The starting design is a nanobody modelled against phosphoribosyl-AMP cyclohydrolase, with its binding loops gathered around one target helix and the neighbouring strands.

Target: MSSNAKWLNKVKWDEHGLVPVIAQEVGTNDVLMFAWMNRDALAKTIETGEAIYWSRSRKKLWHKGEESGHTQKVHEVRLDCDEDVVLLKVEQVGKIACHTGRHSCFFQKFEGGAKDGDWETVEPVLKNPETIYK

Starting nanobody: EVQLVESGGGLVQAGGSLRLFCAASGFTISDYVVAWLRQAPGKRREWVAMIAPSGFTYYADSVKDRFTISRDNAKNTVSLQMNSLKPEDTAIYFCAAYTPPIYRGKPYTEHWGQGTQVTVSS

This is the structural model for those sequences.
Amino acid sequence: MSSNAKWLNKVKWDEHGLVPVIAQEVGTNDVLMFAWMNRDALAKTIETGEAIYWSRSRKKLWHKGEESGHTQKVHEVRLDCDEDVVLLKVEQVGKIACHTGRHSCFFQKFEGGAKDGDWETVEPVLKNPETIYK
Amino acid sequence: EVQLVESGGGLVQAGGSLRLFCAASGFTISDYVVAWLRQAPGKRREWVAMIAPSGFTYYADSVKDRFTISRDNAKNTVSLQMNSLKPEDTAIYFCAAYTPPIYRGKPYTEHWGQGTQVTVSS
Repeated sequence: MSSNAKWLNKVKWDEHGLVPVIAQEVGTNDVLMFAWMNRDALAKTIETGEAIYWSRSRKKLWHKGEESGHTQKVHEVRLDCDEDVVLLKVEQVGKIACHTGRHSCFFQKFEGGAKDGDWETVEPVLKNPETIYK
Repeated sequence: EVQLVESGGGLVQAGGSLRLFCAASGFTISDYVVAWLRQAPGKRREWVAMIAPSGFTYYADSVKDRFTISRDNAKNTVSLQMNSLKPEDTAIYFCAAYTPPIYRGKPYTEHWGQGTQVTVSS
């Protein structure tokens, strides 16, 4: 049914049938994570209002937070100007988007200059990863 | 009044089948995304299956090919056919119906049932 929807064809899927996806938290505008969707994932995300990604490593659909309870309730889906990136505006259940137990997967910040700089962890672990999936 | 009521739970041997029902009153179930979730003792509640107003379905990997979600608009019910049951499927099963925020910018609306126990013995 939705695999032939006109709005799916507007997306410029890459050579693997995928589109990159940015998940941004509603209200804060924090960038939470980056992931991928195929046509089926995007269709199911819009139809259910739950963020469902494509796992490139497992080659299957992935309902974000289905085991941990840290699901992402979708408020908006946007397509970028080149039609080849999707932005999700999500309500992050539990405020934890990252498997490391952090709010955001973007927790390493480059500090300093090119000669002496390095990546520093700038987001705390809010929940022990070993307890998230019980 | 708005209600969701689950039924069909019980005790079954491993390898057996059960069919759960989720009956809606006070609203039209086909206008909602309907999900089954389950919670085993000492575990977090997890998503099991979803059916959208369009008829789209999604299943957790652990139940894919064993469980089938379906909707009967005339009876205003959603059901979950559970085949090849395993002891790991033992849980309280909840039905939820919601209108996600993406559906026209309206406030998120969600209704929950009280749950029905499914016990799979080895």

The binder's V33, in CDR1, rests on target T48. In CDR2, S54 and F56 meet target E47, while Y58 reaches across to H63 and E66. In CDR3, Y98 hydrogen-bonds to the backbone of target T48, and I102 pairs backbones with V74. Framework W47 adds packing, and binder D61 and E110 form salt bridges with target K60 and K73.

All structures here are computer models, and every effect on binding is predicted from them rather than measured. Each variant is made from, and compared with, the best design so far, called the template. Mutations always refer to the binder.

## Variant 1

What happens when Y98W puts a larger aromatic ring in CDR3?

Result: The mutation is expected to hurt. Tyrosine bonds to the backbone of target T48, but with tryptophan the nanobody cannot be placed reliably. The larger ring may fit poorly in these surroundings.

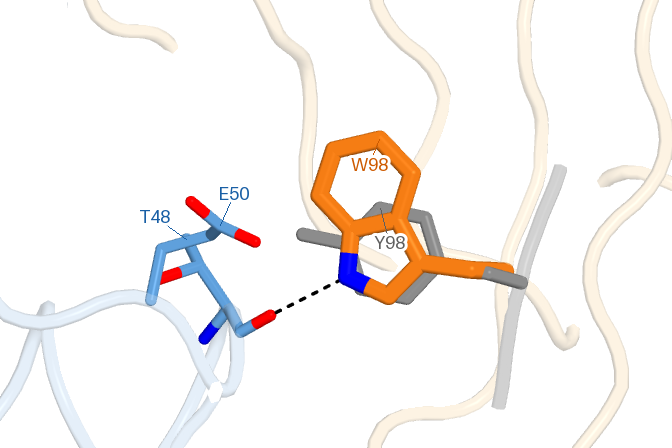
Y98W beside target T48 and E50, with the old side chain gray, the new one orange and target residues blue. Each close-up shows one of several predicted models, with close polar atoms joined by dashes; the text goes by what most predictions agree on, which may be fewer bonds.

## Variant 2

Does V34L, one extra carbon in CDR1, make a difference?

Result: It is expected to help, and L34 enters the template. Neither residue holds a contact with the target, but binder M50 gains packing on target E50, and the T57 backbone bonds to target K44. Leucine may act indirectly by adjusting the fold, although binder E46 also nears the like-charged target E67.

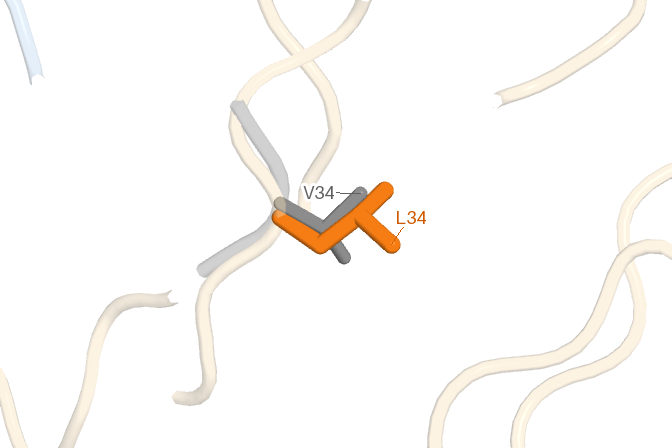
V34L, with no target residue close enough to draw.

## Variant 3

How do D31N, S54T, Y98R and K106L fare together?

Result: The set is expected to hurt. R98 trades the bond to the target's T48 backbone for a salt bridge with E50, and binder Y58 loses its bond to target E66. T54 still bonds to target E47, while positions 31 and 106 make no lasting contact. The new charge pair may not repay the lost hydrogen bonds.

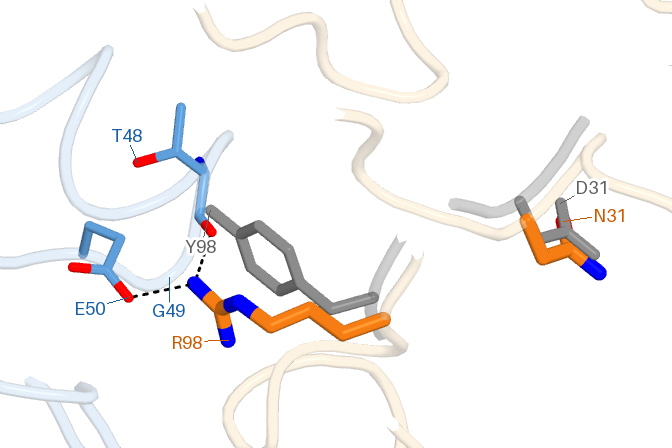
Y98R and D31N, with target T48, G49 and E50.

## Variant 4

What about a smaller, more polar ring, Y98H?

Result: Histidine is expected to hurt badly. The template's tyrosine bonds to target T48, whereas this variant has no dependable binding arrangement, leaving no new contacts to explain the loss.

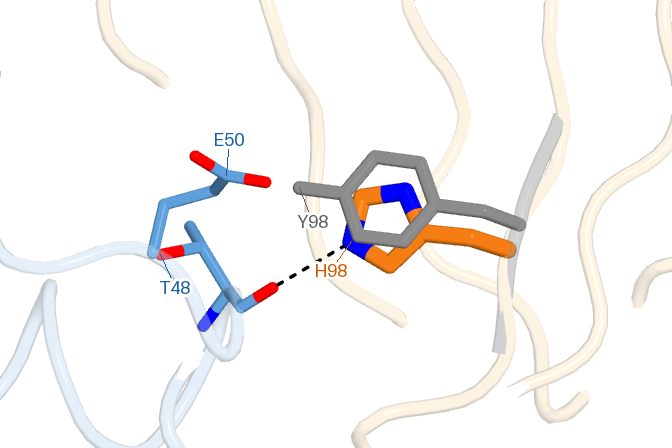
Y98H near target T48 and E50.

## Variant 5

What follows when F56L and I102V shrink two hydrophobic side chains?

Result: The pair is expected to help, and both are carried forward. L56 keeps the contacts with target A43 and E47 and adds K44, so leucine may follow the helix surface better. V102 gives up target V77 but retains the backbone bond to V74. Binder R44 also bonds to the backbone of target S68. Neither mutation can be credited alone.

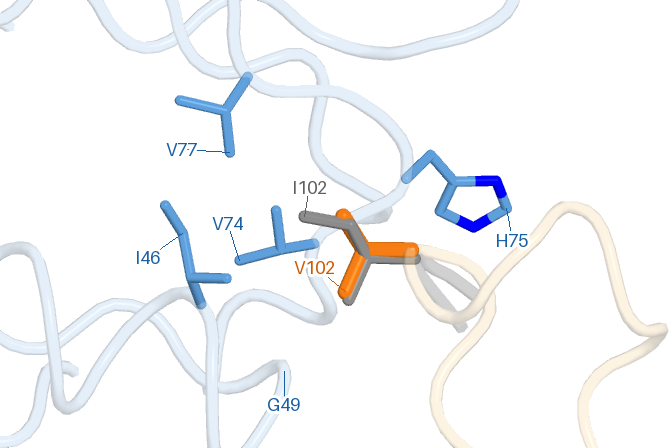
I102V among target I46, V74, H75 and V77.

## Variant 6

Where do P53S, Y98W, P101H and L103's introduction through Y103L take the design?

Result: Together they are expected to help, and all join the template. W98 keeps the bond to target T48, and H101 lies against H75 as proline does. L103 loses tyrosine's bond to the target's E47 backbone, and S53 has no stable contact, but binder V102 now also reaches target I46 and E76. CDR3 may be seated better. Since Y98W alone is unfavorable in the starting design, its effect appears to depend on the surrounding sequence.

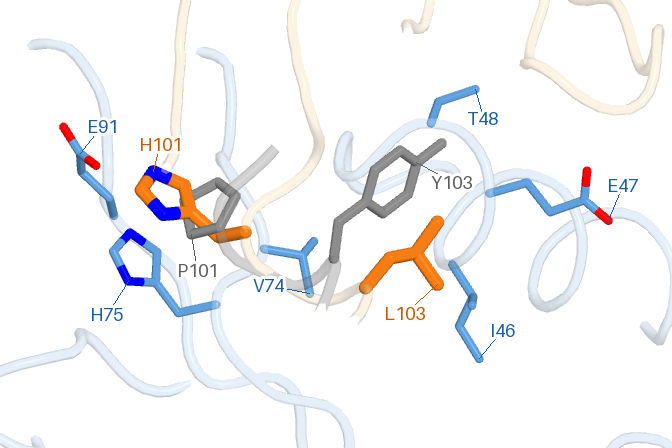
Y103L and P101H, with target I46, E47 and H75.

## Variant 7

What do V33T, M50N, H101W and L103I do in combination?

Result: They are expected to hurt severely, and no trustworthy complex emerges. In the template, V33 and M50 both cover target T48, and H101 meets H75. Making the first two polar or enlarging the third could be responsible, but the cause is unresolved.

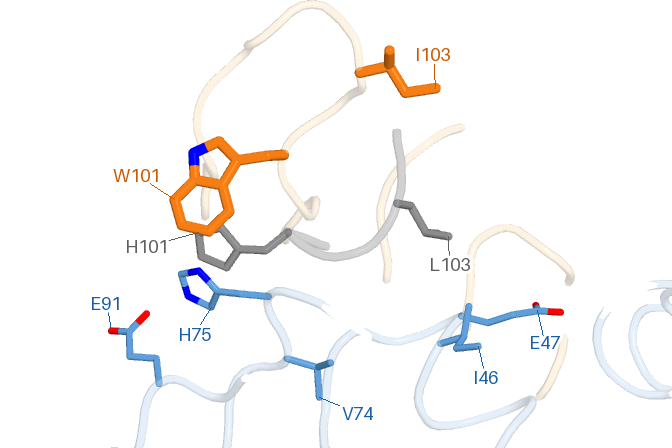
H101W and L103I laid onto the template's pose, near target I46, E47 and H75.

## Variant 8

What if L56F, H101P, V102I and L103Y restore those starting residues?

Result: This is expected to hurt greatly. Y103 regains its bond to target E47, but F56 loses A43, and I102 loses E76, V77 and the backbone bond to V74. Binder Y58 exchanges its bond to target E66 for one to the L61 backbone. As in variant 1, W98 may sit poorly with the original loop residues.

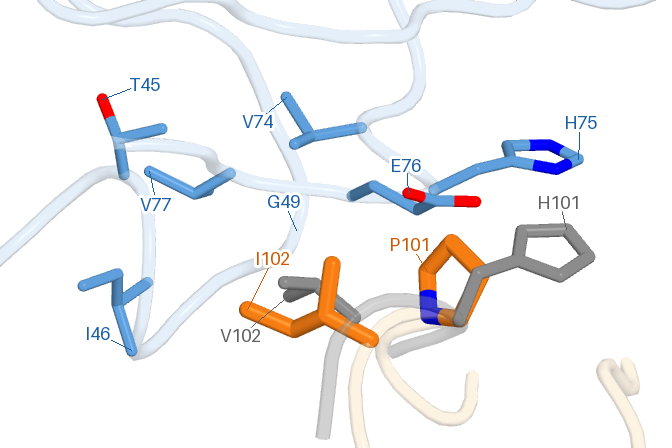
V102I and H101P, with target I46 and V74 through V77.

## Variant 9

How much does V102I matter alone?

Result: It is expected to leave binding about unchanged, and the template keeps valine. Isoleucine holds on to target I46 but loses the contacts from V74 through V77, including the backbone bond. The contacts do not explain why this costs so little.

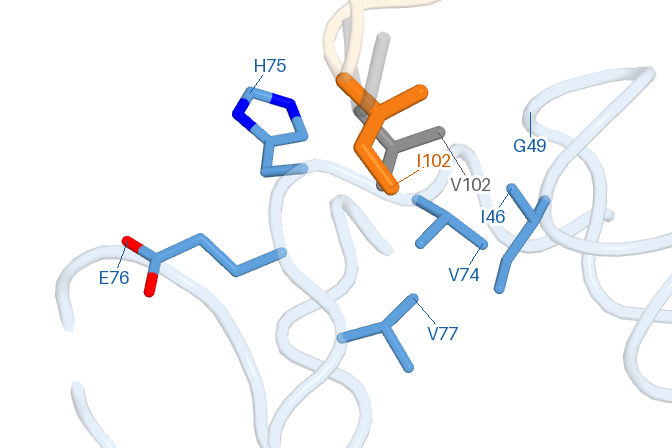
V102I beside target I46 and V74 through V77.

## Variant 10

And when V102I comes with S54T, L56F and T109E?

Result: The combination is expected to hurt substantially. T54 keeps its bond to target E47, F56 adds S2, and E109 finds no steady partner. I102 loses the V74 bond, while binder M50 leaves target E50 and binder T57 stops bonding to target K44. With V102I neutral alone, a disturbed CDR2 is a plausible cause.

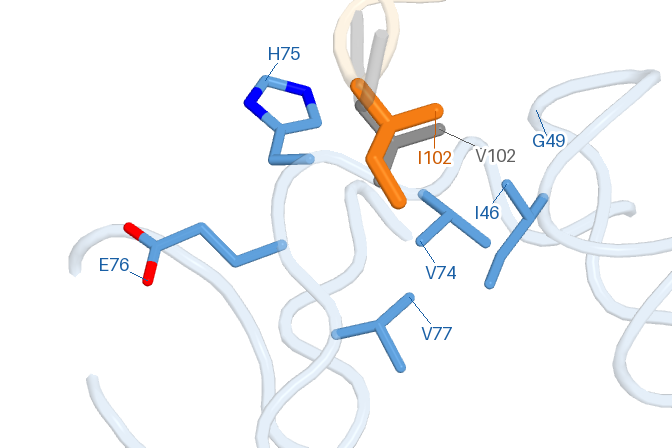
V102I, with target I46, V74, H75 and V77.

## Variant 11

How does the interface respond to the larger polar side chains of L56Y and P100R?

Result: They are expected to hurt considerably. Y56 bonds to target S2 but leaves K44, and R100 bonds to the I46 backbone while still touching T48. Meanwhile, binder V102 loses target I46 and V74. The added bulk may buy hydrogen bonds at the price of displacing CDR3.

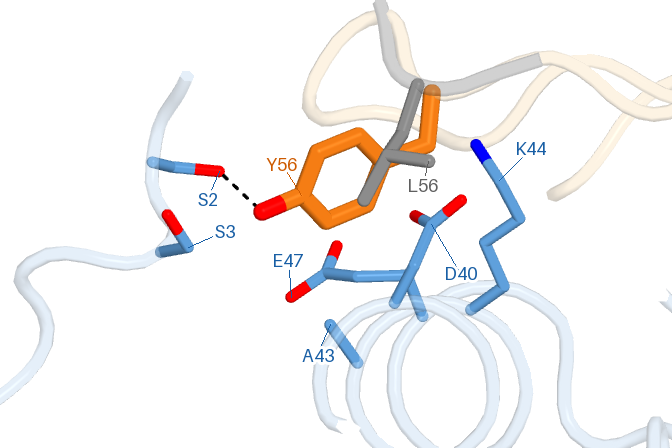
L56Y near target S2, A43, K44 and E47.

## Variant 12

What comes of changing two neighbours of target T48 with V33N and M50I?

Result: The pair is expected to hurt sharply. N33 adds bonds to the backbone of target E47 and T48, but I50 loses methionine's contacts with E50 and H63. Binder A52 and L56 also lose some helix packing. A shorter, branched residue probably cannot span this patch, and asparagine must shed water to make its bonds.

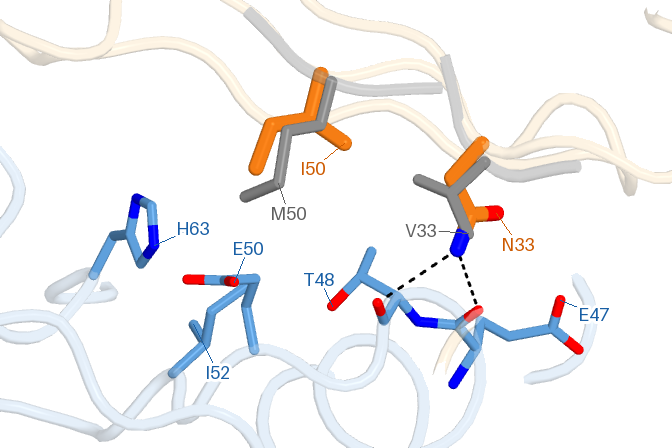
M50I and V33N, with target E47, T48, E50 and H63.

## Variant 13

What happens when P100V, H101G, V102I and L103Y rewrite a stretch of CDR3?

Result: The rewrite is expected to hurt. V100 adds target G49 and Y103 leans on I46, but G101 only grazes H75 and I102 loses the V74 backbone bond. Removing proline and adding glycine may also make the loop more flexible and costlier to hold in place.

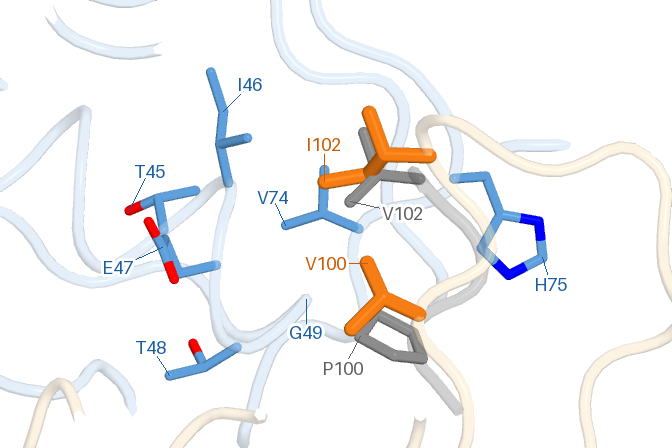
V102I and P100V, with target I46, T48, G49 and V74.

## Variant 14

What does W98N, an amide in place of a ring, do?

Result: It is expected to hurt a great deal. Tryptophan bonds to the backbone of target T48, which asparagine scarcely reaches. Both can donate a hydrogen bond, so reach and bulk probably matter here.

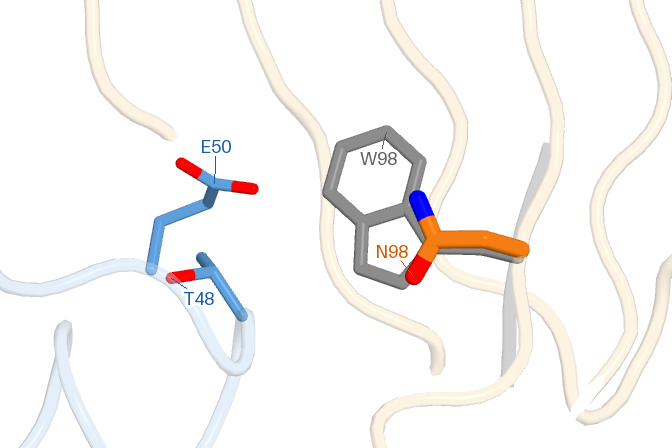
W98N beside target T48 and E50.

## Variant 15

What if H101L and L103N swap the polarity of two CDR3 positions?

Result: The swap is expected to hurt. L101 still meets target H75, and position 103 stays marginal, now brushing only I46. Binder V102 loses its contact with target H75, which suggests a shift in the loop.

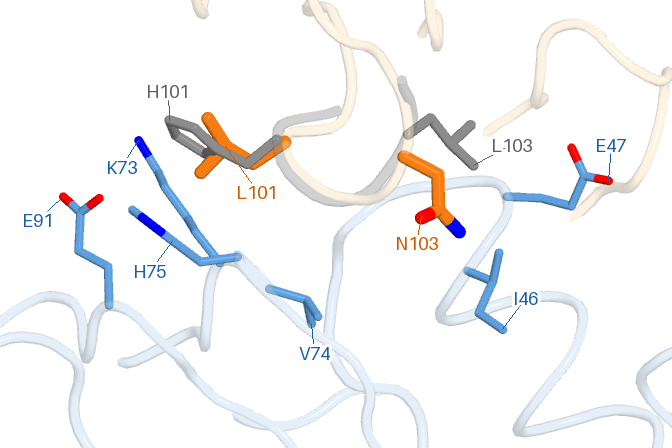
H101L and L103N, with target I46, E47 and H75.

## Variant 16

How does Y58S, which keeps a hydroxyl without the ring, compare?

Result: Serine is expected to hurt. Tyrosine lies across target I52, L61 and H63 and bonds to E66 and the H63 backbone. Serine touches only K44, apparently too short for either job.

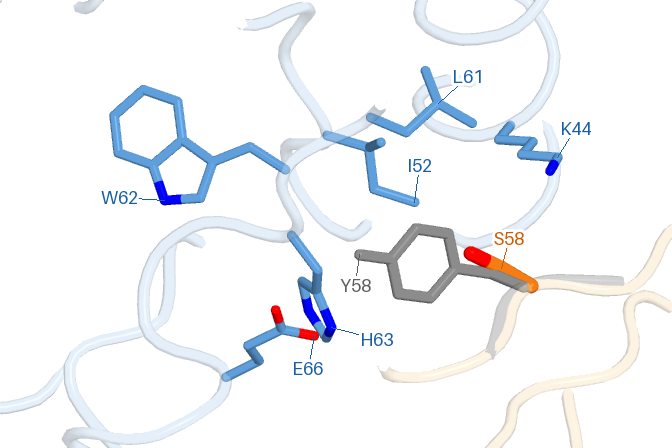
Y58S among target K44, I52, L61, H63 and E66.

## Variant 17

What is the effect of the nonpolar exchanges L56I and P100A?

Result: They are expected to hurt. I56 keeps leucine's partners, but A100 only skims target T48 and its neighbours, and binder V102 loses target V74 and H75. Proline may help position CDR3, though this pair does not isolate its role.

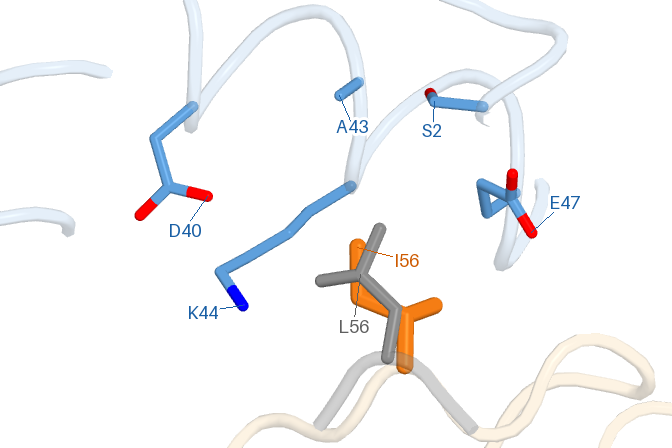
L56I beside target A43, K44 and E47.

## What the target wants

The best design is variant 6, which carries V34L, P53S, F56L, Y98W, P101H, I102V and Y103L. Its interface is modelled with confidence, and it is predicted to bind far better than the start.

Final nanobody: EVQLVESGGGLVQAGGSLRLFCAASGFTISDYVLAWLRQAPGKRREWVAMIASSGLTYYADSVKDRFTISRDNAKNTVSLQMNSLKPEDTAIYFCAAWTPHVLRGKPYTEHWGQGTQVTVSS

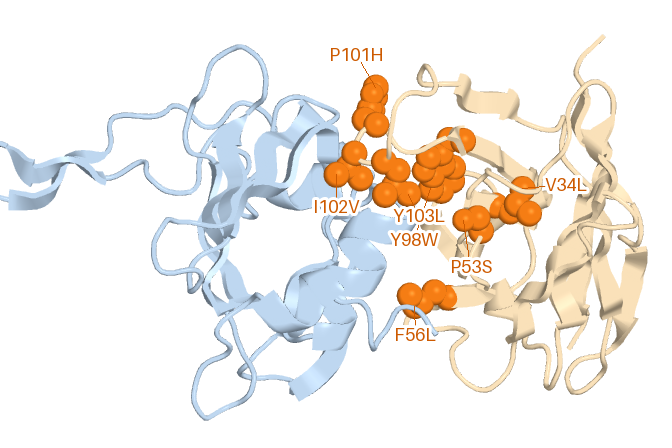
The final complex, with the target pale blue, the binder pale orange and side chains that differ from the start as orange spheres.

Around the target helix, the predictions favor nonpolar binder residues of the right shape: V33 and P100 against T48, a long M50 extending to E50 and H63, and L56 along A43, K44 and E47. Away from the contact surface, leucine is preferred to valine at 34. Binder Y58 supplies both a ring for the I52, L61 and H63 patch and hydrogen bonds. Binder W47 and the D61 and E110 salt bridges persist, though no variant tests them.

In CDR3, the predictions favor a large aromatic at 98 that bonds to the target's T48 backbone, with tryptophan succeeding only alongside other mutations. The preferred loop sets H101 against target H75 and either valine or isoleucine at 102 against I46.

They disfavor small polar residues at 58 and 98, along with combinations that replace M50 or P100 or return an aromatic ring to 56. An added hydrogen bond or salt bridge is not favored when the contacts around it are lost in exchange.